# Mutating a Minibinder Against Ribosome-Binding Factor A

Target, ribosome-binding factor A from Aquificota: MKGGHRIERLQELFKEEISRMLVEGRIKDPGVGFVTITKVEVTRDLSFATVYFSVMGSEEEKEETLHALERAAGYIQGQMGRSIRVRKIPRLRFKVDKNLEHSLRIGELLQKIREKK

Starting minibinder, 70 residues: MSEREEVAELVEEMKRARERIRRDESRSREERVRKLAALYALQLAFHEELARNGSADLERYRRRLREVLQ

Predicted structure:
């Protein structure tokens, strides 16, 4: 519980701020789909943050969202720096959250078994 | 209607709800943001239930969605 609390709190704060930007429509790239931020992991030295997200949609929509978030990464980092008092604002990287893709994979498997397109 | 089709329909309903809230000029910006935050919380819960169970109580989420839109 102790020793790691600052990083864990910071990770939650980054997750909340990025989620708020999405809710408020501040990331204006049209490729941003129906996205949910599920977790943020930050390196101990604050150099990097990996932002995990999930998209309820096709593989194409997922790829479009990834590219849109990557295009907006500098903007998101800058906005985080305006909202969050921390020694260093980490560089952002975006990854699809594989743990939340289980239900969509089941759907894909069922679709492969089913008939015509 | 199959379960996959029902899930897809609900996802589309949530997408339409998001745009409806964003474009609703009869409400203040603060009210629109509160509704969008409620919708975001709902979509996260729905996503997590699907991931955990492979299914979800779709009628409960439809009801919750209607409540957000009020």
């Amino acid at each position: 519980m102790k020793g790691g609390h600052r990083i864990e709190r910071l990770q939650e704060l980054f997750k909340e701020e990025i989620s708020r930007m999405l809710v408020e429509g501040r990331i204006k790239d049209p490729g941003v789909g129906f996205v949910t931020i599920t977790k943020v992991e930050v390196t101990r030295d604050l150099s990097f943050a990996t932002v995990y997200f999930s998209v309820m949609g096709s593989e194409e929509e997922k790829e479009e969202t990834l590219h849109a978030l990557e295009r907006a990464a500098g903007y998101i980092q800058g906005q985080m720096g305006r909202s969050i008092r921390v020694r260093k604002i980490p560089r952002l990287r975006f990854k699809v959250d594989k743990n939340l893709e289980h239900s969509l994979r089941i759907g894909e498997l069922l679709q492969k078994i089913r008939e015509k397109k | 209607m199959s379960e996959r089709e029902e899930v897809a329909e609900l996802v589309e309903e949530m997408k339409r709800a998001r745009e409806r809230i964003r474009r609703d000029e009869s409400r203040s910006r603060e009210e629109r943001v509160r509704k969008l935050a409620a919708l975001y919380a709902l979509q996260l819960a729905f996503h997590e239930e699907l991931a955990r169970n492979g299914s979800a109580d779709l009628e409960r989420y439809r009801r919750r969605l209607r409540e957000v839109l009020q």

The site centers on target loop residues Phe34 and Met56 and strand residues Thr36 and Ser54, with helices on either side. Binder helix 1 (including positions 4–18) and helix 2 (including 33–51) lie against it. The structures and binding effects here come from computation, not experiment. Each variant is compared with the template, the best design so far.

## 1. Ala37Gln/Leu44Phe/Phe46Trp

Problem: What follows from enlarging three helix 2 residues with Ala37Gln/Leu44Phe/Phe46Trp?

Solution: The combination is predicted to be neutral, and the template stays. Binder Ala37 grazes target Val23, while Leu44 rests on target Thr36 and Phe46 on Met56. The variant has no reliable pose to show what the larger side chains do.

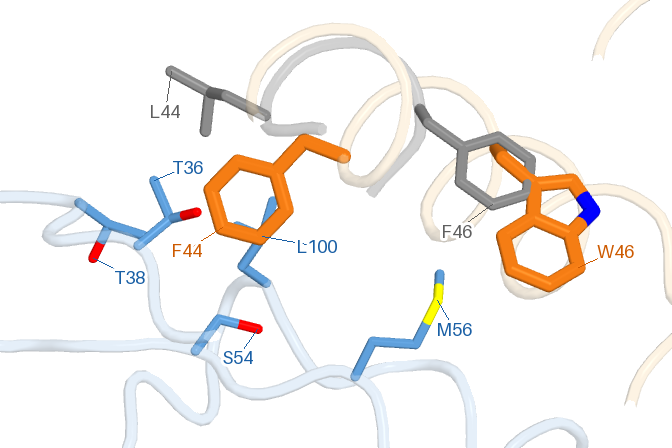
Leu44Phe and Phe46Trp near target Thr36 and Met56, with old side chains gray, new ones orange and target residues blue. Throughout, dashed lines are the polar contacts of just the one model drawn; a bond that most other predictions lack is treated as absent in the text.

## 2. Arg4Asn/Ala37Ile

Problem: How does Arg4Asn/Ala37Ile compare?

Solution: It is expected to be a weaker binder. The template's Arg4 has no steady target contact and its Ala37 hardly any. With the variant's placement uncertain, contacts do not explain the decline.

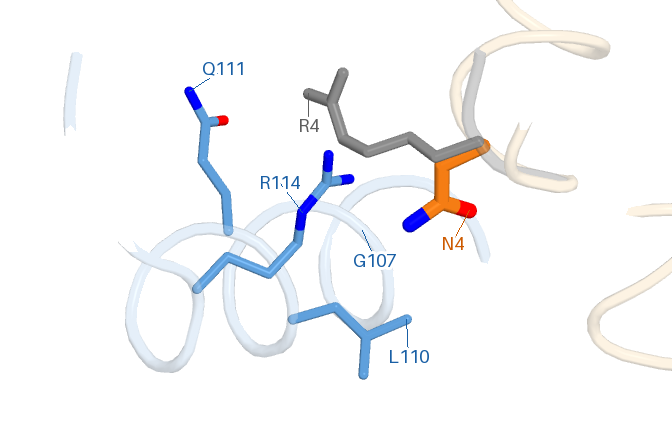
Arg4Asn, overlaid on the template's pose, near target Leu110, Gln111 and Arg114.

## 3. Met14Val/His47Gln

Problem: What does Met14Val/His47Gln, one mutation per helix, do?

Solution: Predicted affinity decreases. Binder Met14 lies against target Phe34, and His47 hydrogen-bonds to target Ser54 while touching Met56. Valine is shorter than methionine and less suited to helices, but without a dependable pose this variant cannot separate the two mutations.

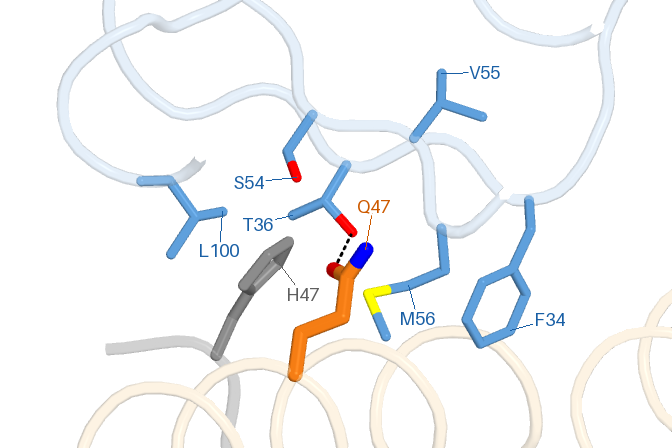
His47Gln with target Thr36, Ser54 and Met56.

## 4. Lys15Val/Ala37Leu/His47Tyr

Problem: Is Lys15Val/Ala37Leu/His47Tyr stronger or weaker in the model?

Solution: The trio is predicted to impair binding, and its pose is unresolved. Binder Lys15 touches target Phe34 and forms a salt bridge with Glu61, which valine cannot make. That loss may matter, as may added bulk near target Val23 and Ser54.

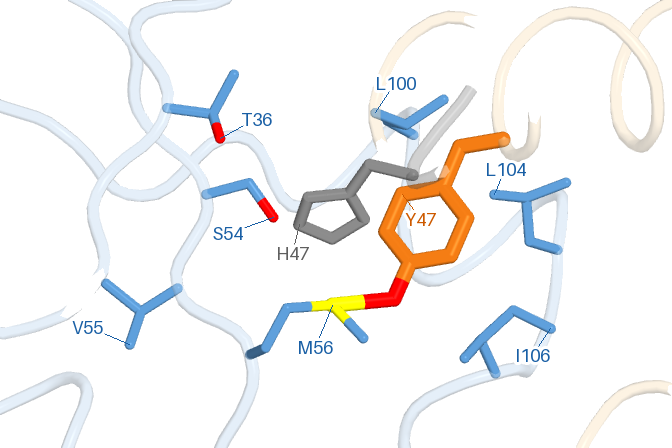
His47Tyr with target Ser54, Met56 and Leu100.

## 5. His47Gln

Problem: What happens with His47Gln alone?

Solution: Predicted affinity increases greatly, and this becomes the template. Like histidine, binder Gln47 hydrogen-bonds to target Ser54 and touches Met56, so the bond alone cannot explain the gain. The flexible amide may simply fit better than a ring.

Around target Phe34, binder Leu39 and Tyr40 take over from Met14 and Lys15. Binder Tyr40 loses its hydrogen bond to target Ser19, and Arg18 settles against target Gly33. In hindsight, Met14Val looks like the liability in variant 3.

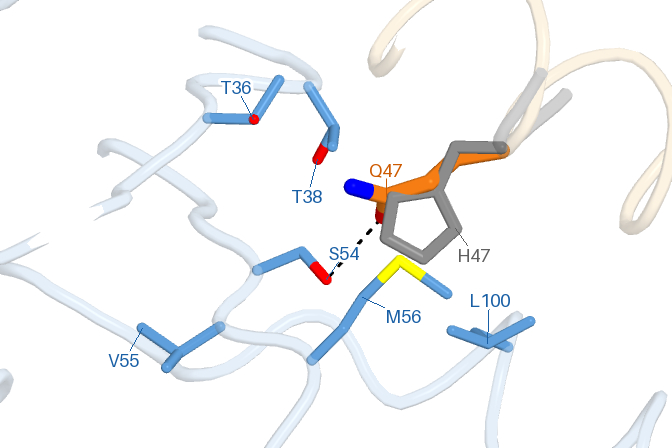
His47Gln with target Thr36, Ser54 and Met56.

## 6. Val11Arg/Gln47Lys

Problem: How do two added positive charges, Val11Arg/Gln47Lys, fare?

Solution: They are predicted to be strongly deleterious, and no trustworthy pose emerges. Binder Val11 and Gln47 both touch target Met56. Crowding charges around this nonpolar side chain is plausibly costly, and lysine, unlike glutamine, cannot accept a hydrogen bond.

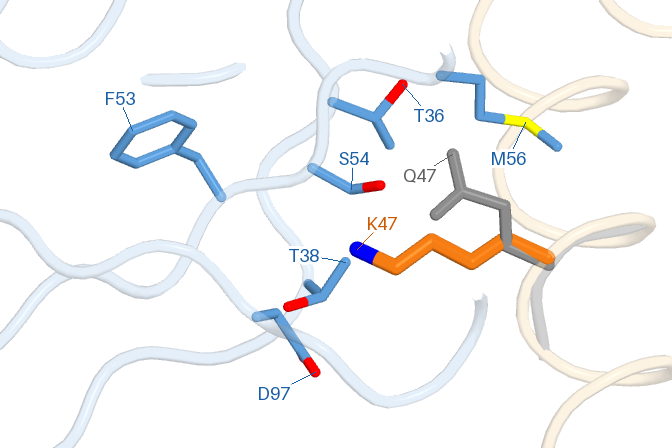
Gln47Lys, overlaid on the template's pose, near target Thr36, Ser54 and Met56.

## 7. Val11Arg/Gln43Tyr/Gln47Leu

Problem: What is the effect of Val11Arg/Gln43Tyr/Gln47Leu?

Solution: A much weaker binder is expected, again with no reliable placement. All three original binder residues touch target Met56, and Gln43 also meets Phe34. Leucine's side chain cannot hydrogen-bond to target Ser54. Val11Arg, shared with variant 6, is suspect but is not isolated.

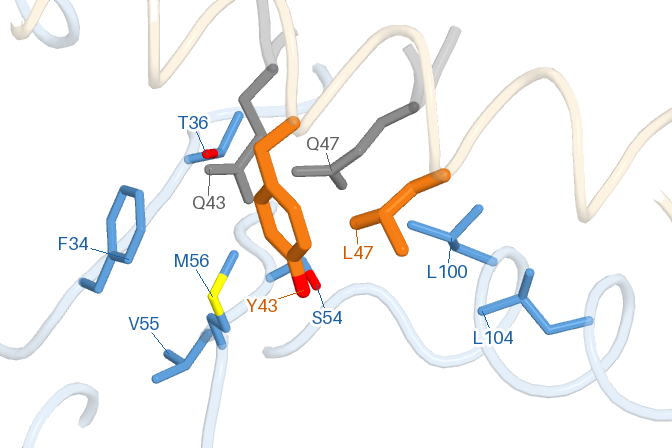
Gln43Tyr and Gln47Leu with target Phe34, Ser54 and Met56.

## 8. Arg4Glu/Val33Ile

Problem: What comes of Arg4Glu/Val33Ile, a charge reversal plus an extra methylene?

Solution: The pair is predicted to improve binding and is carried forward. Binder residue 4 has no steady target contact before or after, and Ile33 rests on target Glu24 as valine does. The contacts leave the gain unexplained, though a negative charge may suit the vicinity of target Arg105.

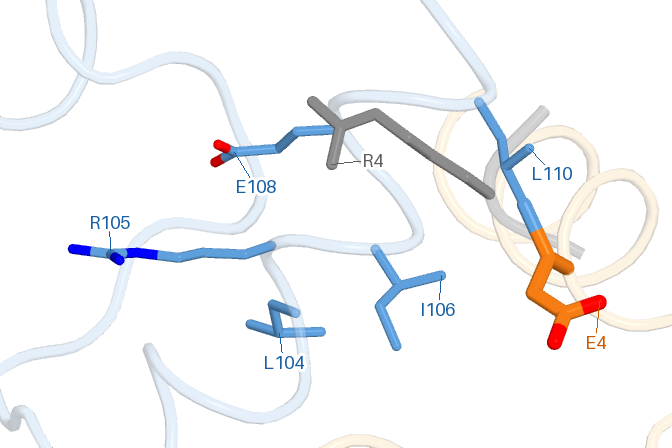
Arg4Glu near target Arg105, Ile106 and Glu108.

## 9. Glu12Ser/Leu39Phe

Problem: Where does Glu12Ser/Leu39Phe stand against the template?

Solution: It is far inferior by the score, with an uncertain pose. Binder Glu12 has no steady partner on the target, whereas Leu39 sits against target Phe34. A rigid ring might crowd that contact, or serine might weaken helix 1.

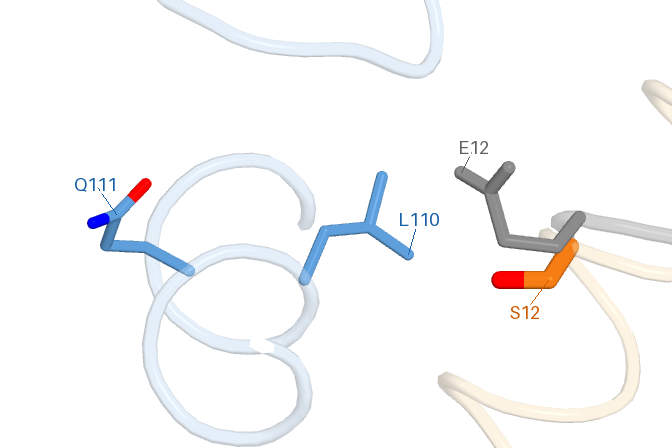
Glu12Ser near target Leu110 and Gln111.

## 10. Glu4Lys/Leu39Met/Glu48Asn

Problem: How does the model respond to Glu4Lys/Leu39Met/Glu48Asn?

Solution: Predicted affinity decreases sharply. Binder Lys4 only brushes target Glu108, Met39 lacks leucine's contact with Phe34, and Asn48 lacks glutamate's slight touch on Leu100.

The pose shifts. Binder Met14 and Lys15 return to target Phe34 as Tyr40 leaves it and regains its bond to Ser19, recalling the starting design. Binder Ala8 also loses target Leu110, and Gln43 its bond to Thr36. This suggests that helix 2 covering Phe34 is the preferred arrangement.

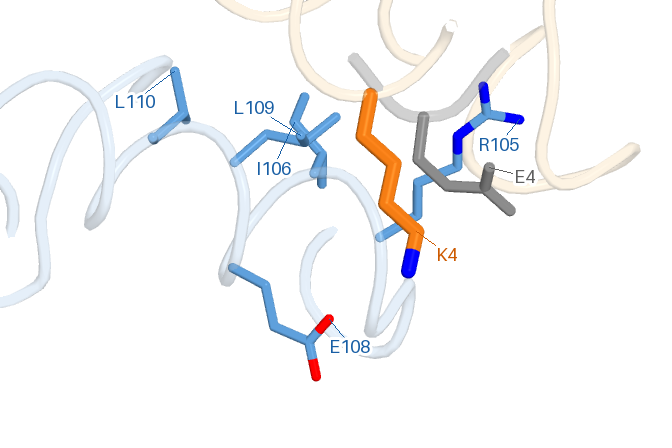
Glu4Lys with target Arg105, Glu108 and Leu110.

## 11. Ala8His/Gln43Ser

Problem: What results from Ala8His/Gln43Ser, which enlarges one residue and shortens another?

Solution: It is expected to be a stronger binder and becomes the template. Binder residue 8 trades target Leu110 for Gln111. Ser43 keeps glutamine's contacts with target Phe34 and Met56 but not its hydrogen bond to Thr36, so that bond appears dispensable.

Binder Lys15 meets target Gly57 and gives up a bond to the Met56 backbone, while Leu44 leaves target Thr36. These exchanges offer no clear cause for the gain.

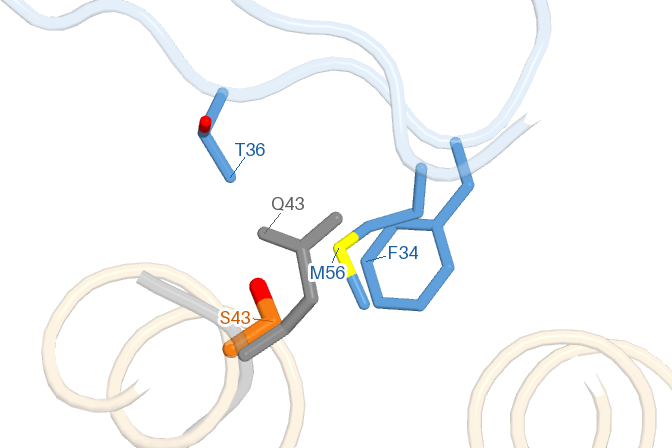
Gln43Ser with target Phe34, Thr36 and Met56.

## 12. Tyr40Ala/Gln47Leu

Problem: What does Tyr40Ala/Gln47Leu do to helix 2's fit?

Solution: It is predicted to impair binding severely. Binder Tyr40 spans target Val23, Phe34 and Val35, whereas alanine merely grazes Thr36. Leu47 keeps glutamine's contacts with target Met56, Leu100 and Leu104 but loses the Ser54 hydrogen bond. Both losses probably count, and binder Leu44's return to target Thr36 does not offset them.

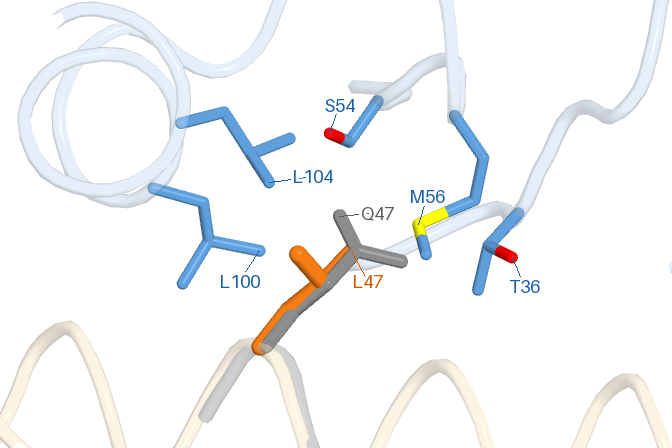
Gln47Leu with target Ser54, Met56, Leu100 and Leu104.

## 13. His8Ala/Met14Phe/Arg18Tyr

Problem: How does His8Ala/Met14Phe/Arg18Tyr, all in helix 1, perform?

Solution: The set is predicted to be deleterious. Binder Phe14 adds target Phe34 to methionine's Met56 contact, and Tyr18 keeps arginine's Phe34 contact and bond to the Gly33 backbone. However, binder Ala8 loses target Gln111, Lys15 leaves Met56 and Gly57, and Ser43 leaves Met56. The two rings may gain their contacts at their neighbors' expense.

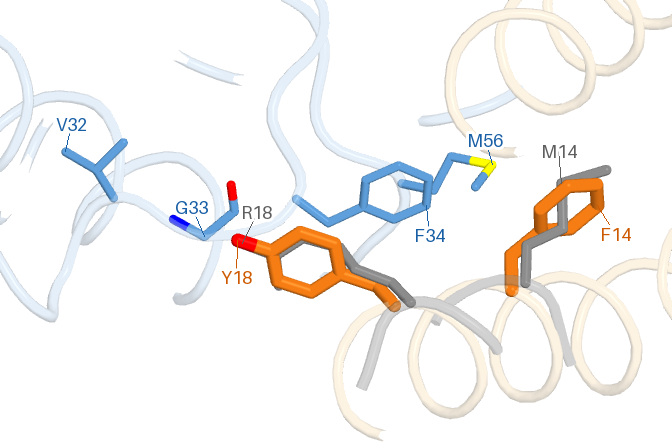
Arg18Tyr and Met14Phe with target Gly33, Phe34 and Met56.

## 14. His8Ala/Ala41Pro/Ser43Leu

Problem: What is the outcome of His8Ala/Ala41Pro/Ser43Leu?

Solution: The variant is superior by the score and replaces the template. Binder residue 8 moves from target Gln111 to nonpolar Leu109 and Leu110. Leu43 retains target Phe34, a natural partner for leucine, but not Met56. Residue 41 has no steady target contact either way, and proline usually strains a helix.

Binder Glu4 leaves target Leu110 to hydrogen-bond to Ser103 and lie against Arg105, which also forms a salt bridge with binder Glu5. Binder Met14 and Lys15 lose packing against target Met56. Helix 1 may be better seated, but no single mutation can be credited.

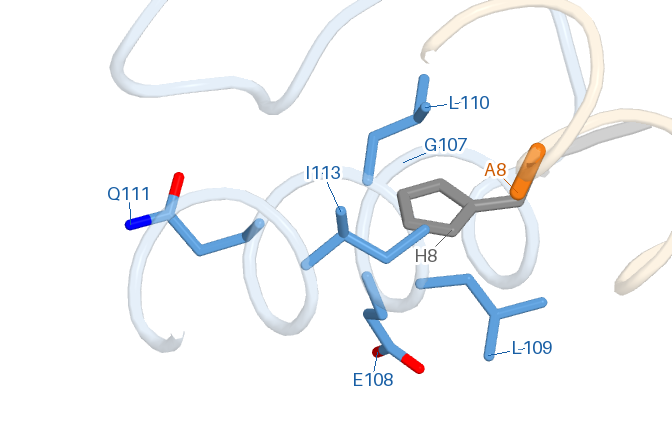
His8Ala with target Leu109, Leu110 and Gln111.

## 15. Leu43Met

Problem: Does Leu43Met make a difference?

Solution: It is predicted to be neutral, so leucine stays. Both binder side chains rest on target Phe34, and their similar size and nonpolar character probably make them interchangeable here.

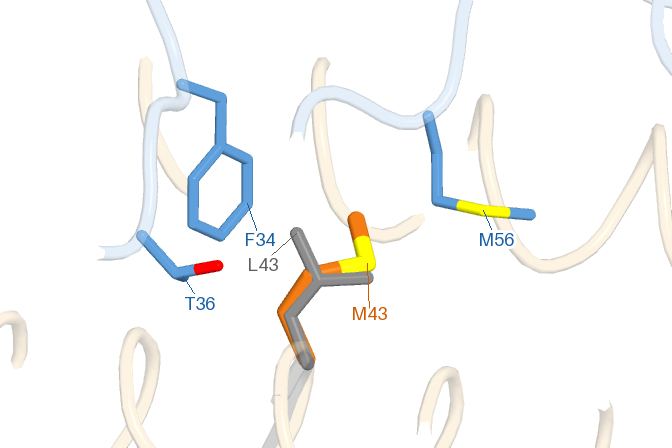
Leu43Met with target Phe34, Thr36 and Met56.

## 16. Ala37Met/Gln47Phe

Problem: How does Ala37Met/Gln47Phe compare with the template?

Solution: A far weaker binder is expected, and its pose is unreliable. Binder Gln47 now hydrogen-bonds to both target Thr36 and Ser54, which phenylalanine cannot do. Methionine also adds bulk where binder Ala37 skims target Val23, so either mutation could contribute.

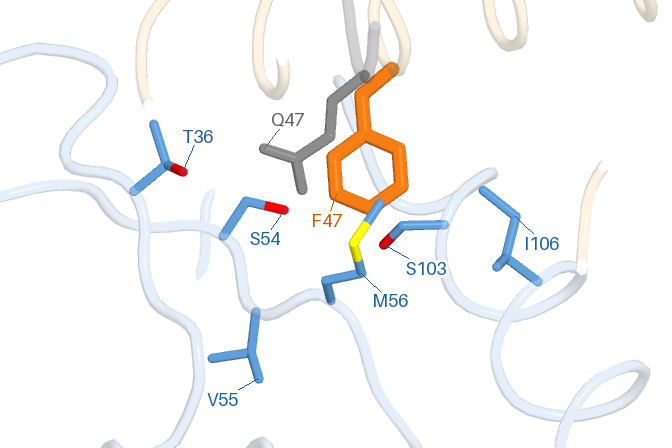
Gln47Phe with target Thr36, Ser54 and Met56.

## What the predictions favor

The best design is variant 14, which carries Arg4Glu/Val33Ile/Ala41Pro/Gln43Leu/His47Gln. It has a confidently modelled interface and is predicted to bind far better than the start.

Final sequence: MSEEEEVAELVEEMKRARERIRRDESRSREERIRKLAALYPLLLAFQEELARNGSADLERYRRRLREVLQ

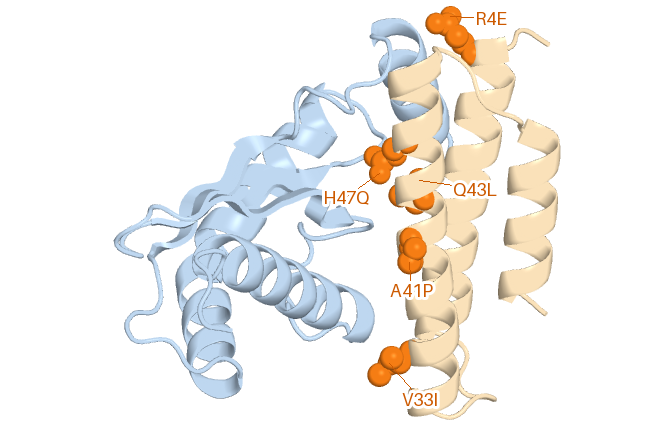
The final complex, with the target pale blue, the binder pale orange and side chains differing from the start as orange spheres.

The clearest preference is for glutamine at binder position 47, bonding to target Thr36 and Ser54 beside Met56. It is the only mutation predicted to help when made alone. Around target Phe34, the predictions favor leucine at binder 39, a broad ring such as tyrosine at 40, and leucine or methionine at 43.

On helix 1, the favored design sets small nonpolar Ala8 and Val11 against target Leu110, with Val11 also touching Met56. Its acidic residues at 4, 5 and 12 pair with target Arg105 and Lys117. Binder Lys15 bridges to target Glu61, and Arg18 bonds to the Gly33 backbone.

The predictions argue against replacing binder Gln47, shrinking Tyr40 or Met14, placing arginine at 11, altering Leu39, or adding rings at 14 and 18 together. Enlarging Ala37 never accompanies a gain. Nearly all of these cautions come from combined mutations, so each is provisional.